# Fitting a minibinder to a bacterial diguanylate cyclase

A protein surface that mixes hydrophobic side chains, charges and exposed backbone poses a problem of balance: a binder must cover the nonpolar parts while replacing the hydrogen bonds that polar groups make with water. Here a 67-residue minibinder faces such a site on a bacterial diguanylate cyclase. All structures and effects on binding come from a structure prediction model, and are presumably sensible estimates rather than measurements.

Target sequence: MKVLLIDDSPDALAVAKARLSKEQLSIITAGGGVAGLETARREIPDLILLDVDMPDMSGFDVCRELKADPELCMIPVLFLSGVTTPEDKVRGLDLGAVDYVAKPFDAFELRARVRAALRTKHLQDLLIEHAHIDPLTGLPNRRALMERLQCEWARIKRHGGEMSFIMADLDHFKSVNDLYGHHVGDKLLQEAARVIAEQCRDNDLPSRYGGEEFSIIVPDEPAQTALYLAERCRRKIEECCVVIRDEKIRVTASFGISDSQGVSSIEEMLRRADEALYWSKKAGRNQVQTNFAKNTPTIAPTDSLPLQMPDQPAANQ

Starting binder: MSDREIRRIVRRFQKRFAARHPSVKVQVRSPGDDPDDDLVYPVFRNFEDFQEFIREAVRELERAAEE

Computed backbone of the complex, before any changes:
């Protein structure tokens, strides 16, 4: 377990670190509010002990920034305060801190509250693991997706029916992180997740597949429904922006669609969607492509056949 | 507390949470006749509801551990 101590006083840091030395913890320190936020973003600690009175930023301002950051907002915050009014206590709790410790602190009280806060962190981690939720976006995670795919596949094989699968990837997402930092990239991921979830019907399962990739299971509907859904998502993502310091930051997404018709396994269905996604990227991004195994009648004119690109270049070899 | 007990508590809580929060949809899939085997998938449409879900669920797990 990694604990970050944020305090502008070197003596206070030394005392707190000494008081926690027997707890088998990795202790990290930061000498002020700005340095504390930078360290928290870099190290992603399991618990933050946060002094209220600091010259560069108050602990309340630091806590507000932590709770506004999707990657940091779930980290428990313990305030360390030399003056504890009922108003300050309420203010800290309203900002989302889990507790406070008055200065000068008793070693047993500090240890007890740190252990309680770390227990809260452990329970959050267990919850996320068992709920199968992506902590950044609040979408179902890859495990939830695979579990639902297996359930829908079994149902189709037993009772008939169909499903479609959509794979999506944010265009040029690495460039956004490189230009604006990963914090801005995370906000774009949250915005994309929100947009995708809004377009889904109650039976559709959106998920974060990984990194900058999203997926949607579209059960019990014709493949046309998945095409309309993917195109709505594409258009809505293109229309949205994240505003950072008066700059509007936009992103587009590319999509690949497959379905269960004529497909022998979940793995094949996923592979076909991934291939279609690759074709969307190669064709210029910001578009939807399909790769259906149960295919086009062989007699159709060539100019009406493909939503797919020609054969892939040998770049993968 | 065992992983099975945690999963059961989490599933029950996900259903109750969605009933109180219209912006959260819960998909339930029943692979068999036993409701304890139900698969439950919450879909959050805003991050604030996700944060509230985590806070309330942690309180639920803490209460269960006291029993």

Each variant is built on, and compared with, the best design so far, called the template. Residues cited with numbers of 67 or above belong to the target, and the rest to the binder.

## The strands and the adjoining loop

The first variant is Q27N + R45M. On the first strand, Q27 hydrogen-bonds to target R148 and the backbone of D202 and D204, while loop residue R45 bonds to the backbone of C200. The pair is expected to help and becomes the template. N27 keeps those bonds and adds one to the N203 backbone, and M45 rests on I133, pairing its backbone with G138. Either adjustment could supply the gain.

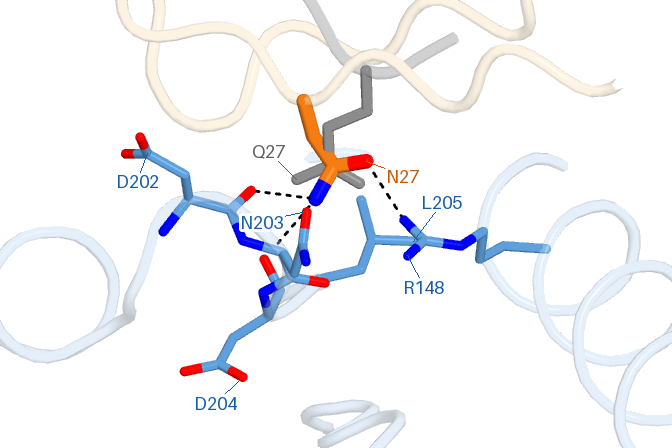
Q27N, with the old side chain gray, the new one orange, and target R148 and D202 to L205 blue. Here and below, any dashes link polar atoms that lie close in one sampled model; the discussion ignores those that don't recur across predictions.

D3E + V43I lengthens two side chains, one touching target H130 and the other A197 and P206. Little effect is expected, and the template stays. E3 still meets H130 and I43 trades A197 for D202, so these conservative changes seem to offer nothing new.

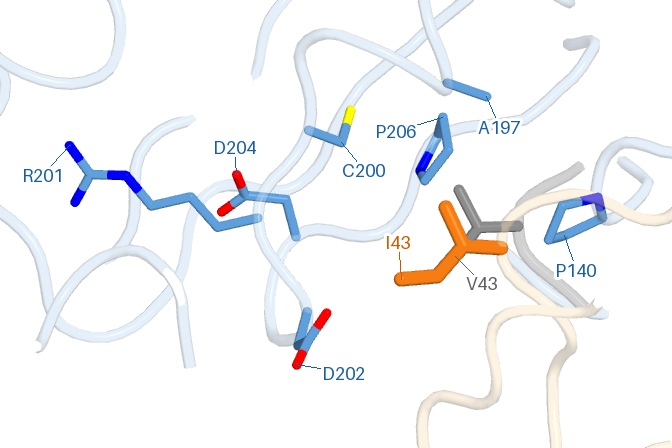
V43I among target P140, A197, D202 and P206.

R29H + F47V replaces an arginine that forms salt bridges with target E152 and D220, and a ring lying against K67, A68, P70 and C73. This is expected to hurt. H29 touches only C151, and V47 grazes C73 and Q190. Lost charge pairing, lost packing or both may be responsible.

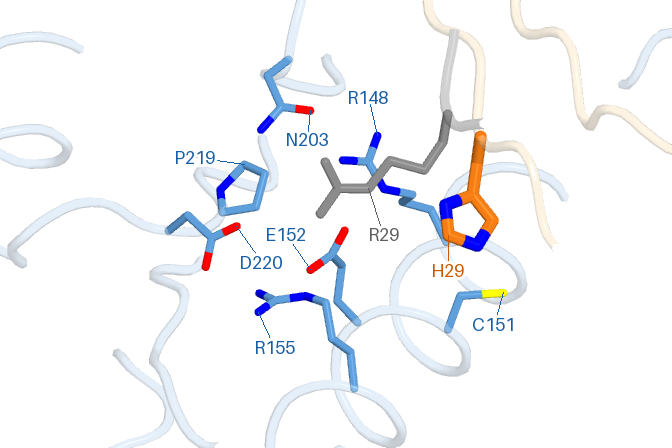
R29H near target R148, C151, E152 and D220.

In Q14M + M45R, the outgoing glutamine bonds to the backbone of target A131, and the methionine contacts I133 and G138. Predicted binding is about level, so neither change is kept. M14 packs against A131, while R45 reaches the A197 and C200 backbone and pairs with D202, perhaps offsetting the lost bonds.

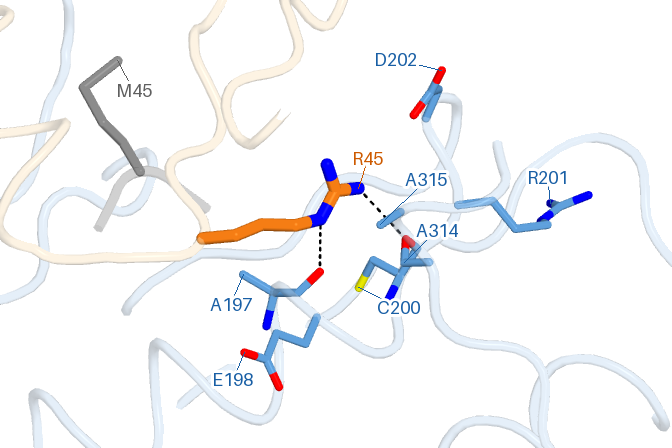
M45R near target A197, C200 and D202, with the old binder laid onto the new pose.

## The helices and their neighbors

M45R + V58N combines the same loop change with one at a valine that packs against target L123, Q124 and L127. The combination is expected to hurt. N58 bonds to the Q124 backbone but leaves both leucines, and R45 now scarcely reaches the target. An amide probably suits this hydrophobic patch poorly, although the arginine's different placement clouds the comparison.

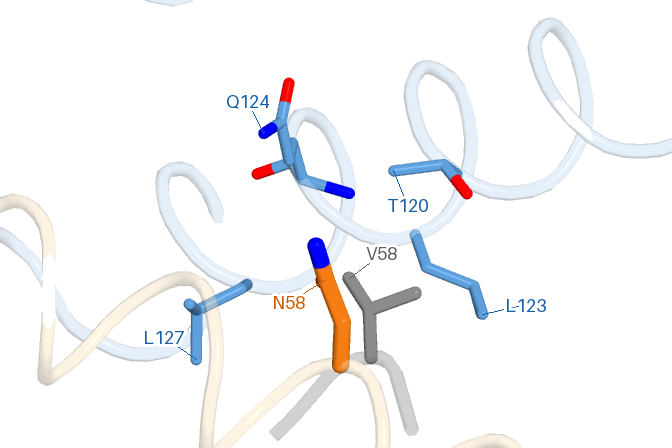
V58N beside target T120, L123, Q124 and L127.

R7I + F47K alters both helices. R7 hydrogen-bonds to target H130 and H132 and pairs with E147, while F47 lies against the stretch from K67 to C73. These changes are expected to hurt severely. I7 retains only H130, and K47 only P70. Isoleucine cannot reproduce arginine's polar network, a plausible cause that cannot be separated from the lysine's effect.

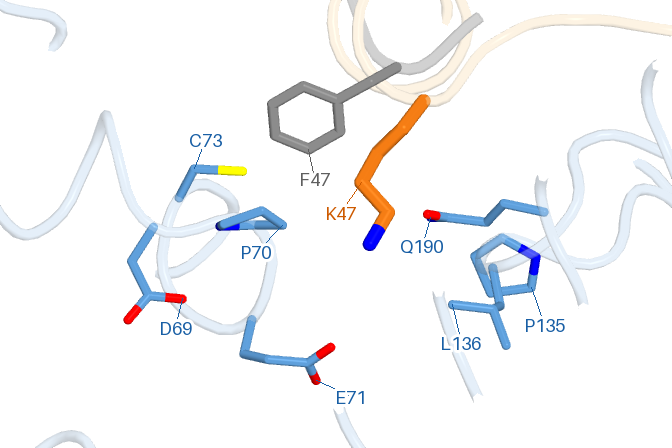
F47K near target P70, C73 and L136.

R7G + R29K + L39M changes the arginine beside target H130 and H132, the arginine bridging E152 and D220, and a leucine on C151. Together they are expected to hurt. G7 hardly contacts H130, K29 keeps only the E152 bridge, and M39 stays on C151. Besides removing contacts, glycine may destabilize the first helix.

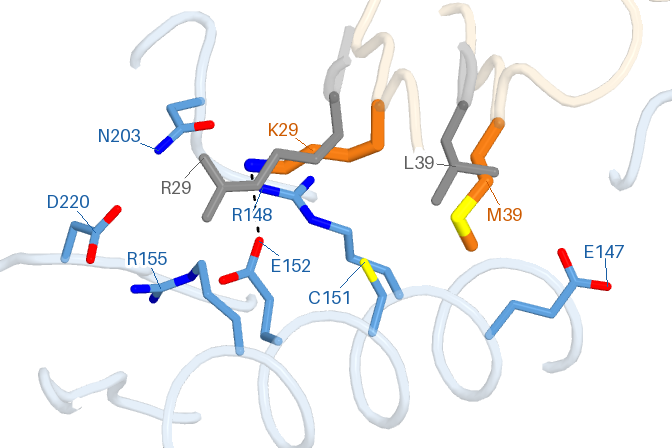
R29K + L39M among target E147, C151, E152 and D220.

V10Y + A57F enlarges two residues that share target L127, with V10 also touching H130 and A131. The larger pair is expected to hurt. Both rings reach L127, but Y10 misses H130, and R7 loses packing against H130 and H132. The added bulk may displace the first helix.

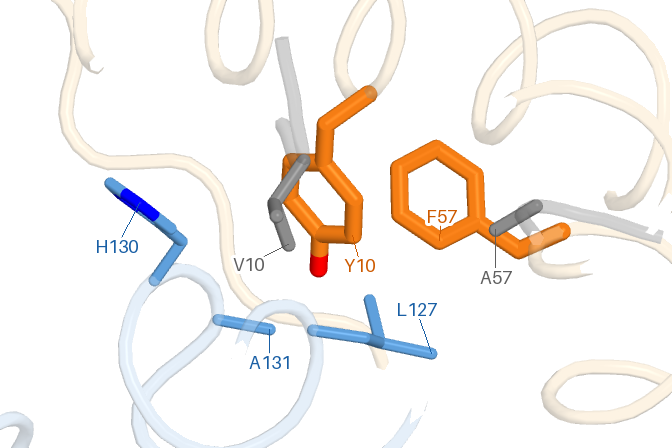
V10Y + A57F facing target L127, H130 and A131.

## The sheet and the start of the second helix

L39M + M45F replaces the leucine on target C151 and the methionine on I133 and G138. It is expected to hurt. M39 adds contact with E147, but F45 moves to A197 and E198, and R7 loses its E147 salt bridge. That rearrangement may be the cost, though neither change is isolated.

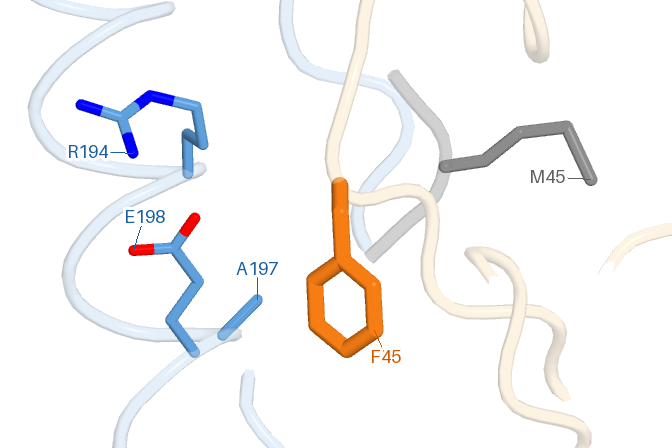
M45F near target R194, A197 and E198, with the old binder laid onto the new pose.

Y41F + F47P concerns two rings. Y41 packs against target A144, E147, R148 and L205 and hydrogen-bonds to E147, and F47 lies by P70 and C73. This variant is expected to help and becomes the template. F41 keeps most of the packing without the hydrogen bond, P47 brushes P135, L136 and Q190, and F44 and F50 gain G138 and A131 respectively. The contacts alone hardly explain the gain; proline may favor the start of the second helix.

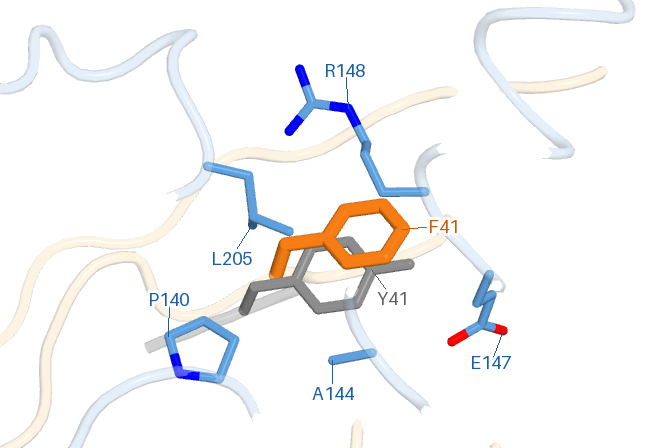
Y41F among target A144, E147, R148 and L205.

R29Y + P47F exchanges the arginine paired with target E152 and D220 and the proline lightly touching L136. The exchange is expected to hurt. Y29 packs against C151 and bonds to its backbone, while F47 returns to P70 and C73. The missing salt bridges or the missing proline could outweigh this extra packing.

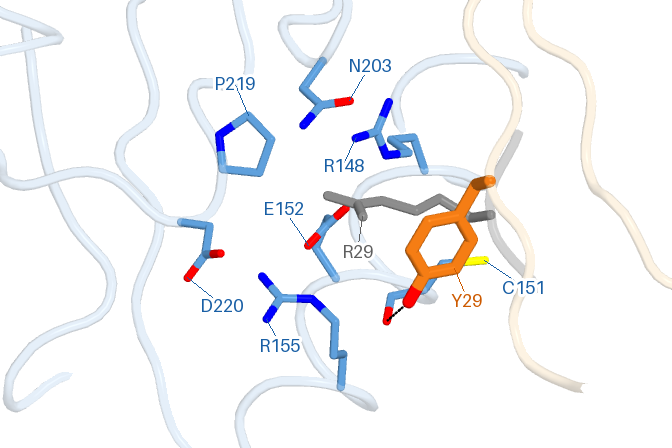
R29Y near target C151, E152, R155 and D220.

K25R + N27Q + M45R changes a lysine with no lasting target contact, an asparagine bonded to R148, D202 and N203, and the methionine at I133 and G138. The trio is expected to help, and all three changes enter the template. R25 forms a salt bridge with D202, and Q27 bonds to R148 and the D202 and D204 backbone. R45 has no stable partner, but F44 takes over I133 and the G138 backbone bond. The new bridge is a plausible contributor, though it is not tested alone.

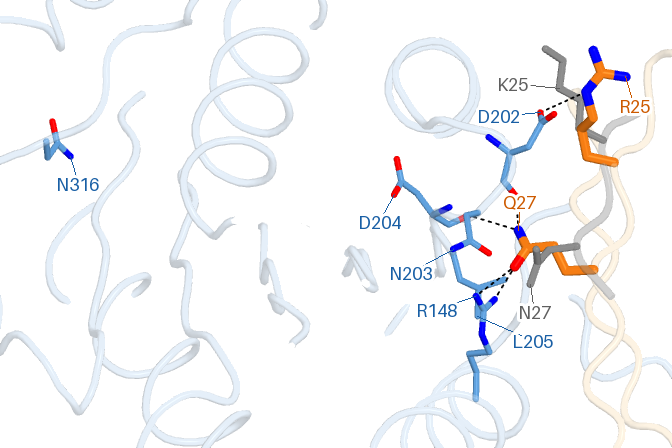
N27Q + K25R beside target R148, D202, N203 and D204.

## Around the second helix

In R29Y + A57G, the outgoing arginine engages target E152 and N203, and the alanine touches L127. No clear difference is expected, and the template is retained. Y29 settles on C151, and as G57 withdraws from L127, F53 moves in. Compensation is possible, but R29 appears replaceable here, which casts suspicion on P47F in the earlier pairing.

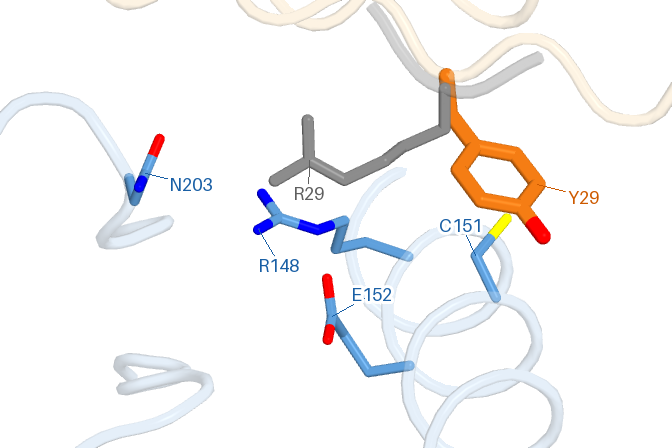
R29Y among target R148, C151, E152 and N203.

N46D + I54V alters a loop residue that skims target T137 and an isoleucine contacting M74, Q124, L127 and I128. Together these are expected to hurt. D46 finds no steady partner, V54 falls short of I128, and F50 loses A131. Valine probably underfills the site, though the added charge may also matter.

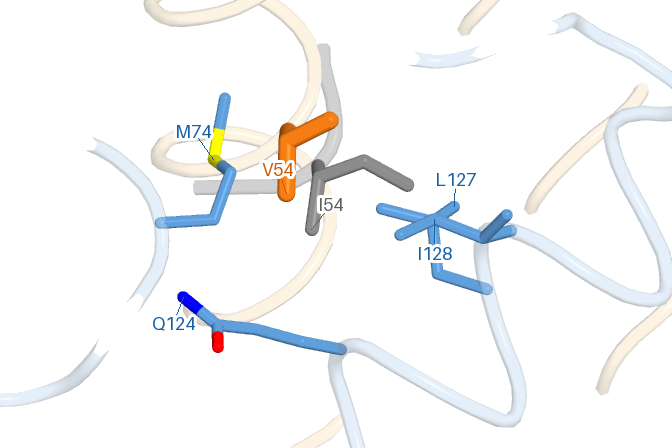
I54V against target M74, Q124, L127 and I128.

F50W + F53A enlarges a ring seated on target I128, A131, I133 and P135 and removes one that just reaches A131. This is expected to hurt greatly. W50 trades A131 for G138, A53 makes no lasting contact, and R7 loses its H130 backbone bond and H132 packing. Tryptophan may shift the binder, or F53 may support the binder's own fold.

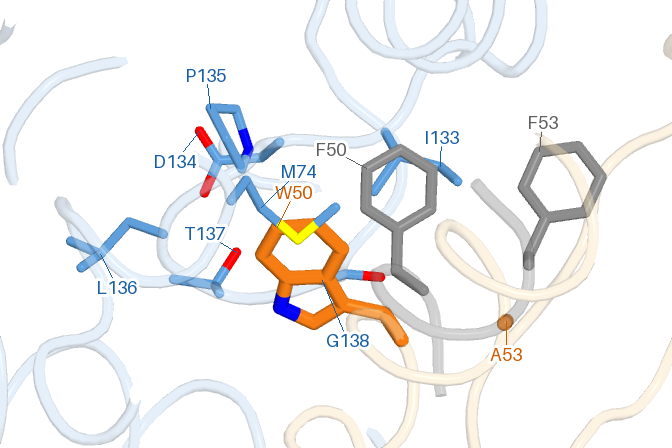
F50W + F53A near target M74, I133, P135 and G138.

## What the target asks of a binder

The best design is the template produced by K25R + N27Q + M45R. Because positions 27 and 45 have reverted, it differs from the start only by K25R + Y41F + F47P, a combination expected to help greatly.

Final binder: MSDREIRRIVRRFQKRFAARHPSVRVQVRSPGDDPDDDLVFPVFRNPEDFQEFIREAVRELERAAEE

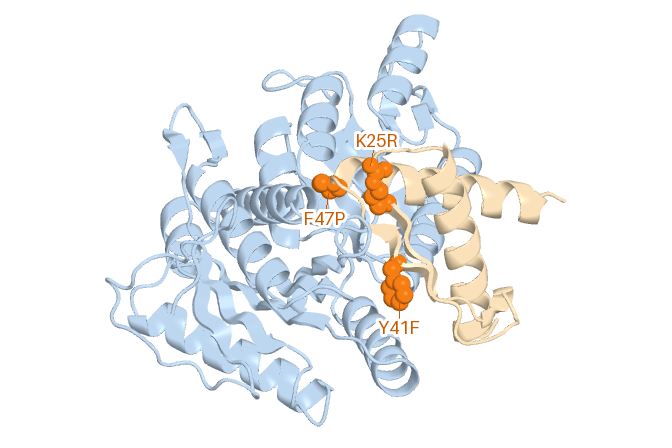
The final complex, with the target pale blue, the binder pale orange and side chains that differ from the start as orange spheres.

Since every variant combines changes, preferences at single positions remain inferences. The predictions favor closely fitted hydrophobic side chains against the target's surface from L123 to P135: V10, F50, I54 and V58, with F53 retained and a small residue at 57. They also favor phenylalanine at 41 together with proline at 47.

Around this packing, they favor R7 at target H130 and H132, R25 opposite D202, and an amide at 27 bonding to R148 and the loop backbone. Arginine suits position 29 without appearing essential, and position 45 accepts methionine or arginine depending on context. The predictions argue against removing R7, crowding positions 10, 50 and 57 with larger aromatics, shortening I54, or placing a polar amide at 58.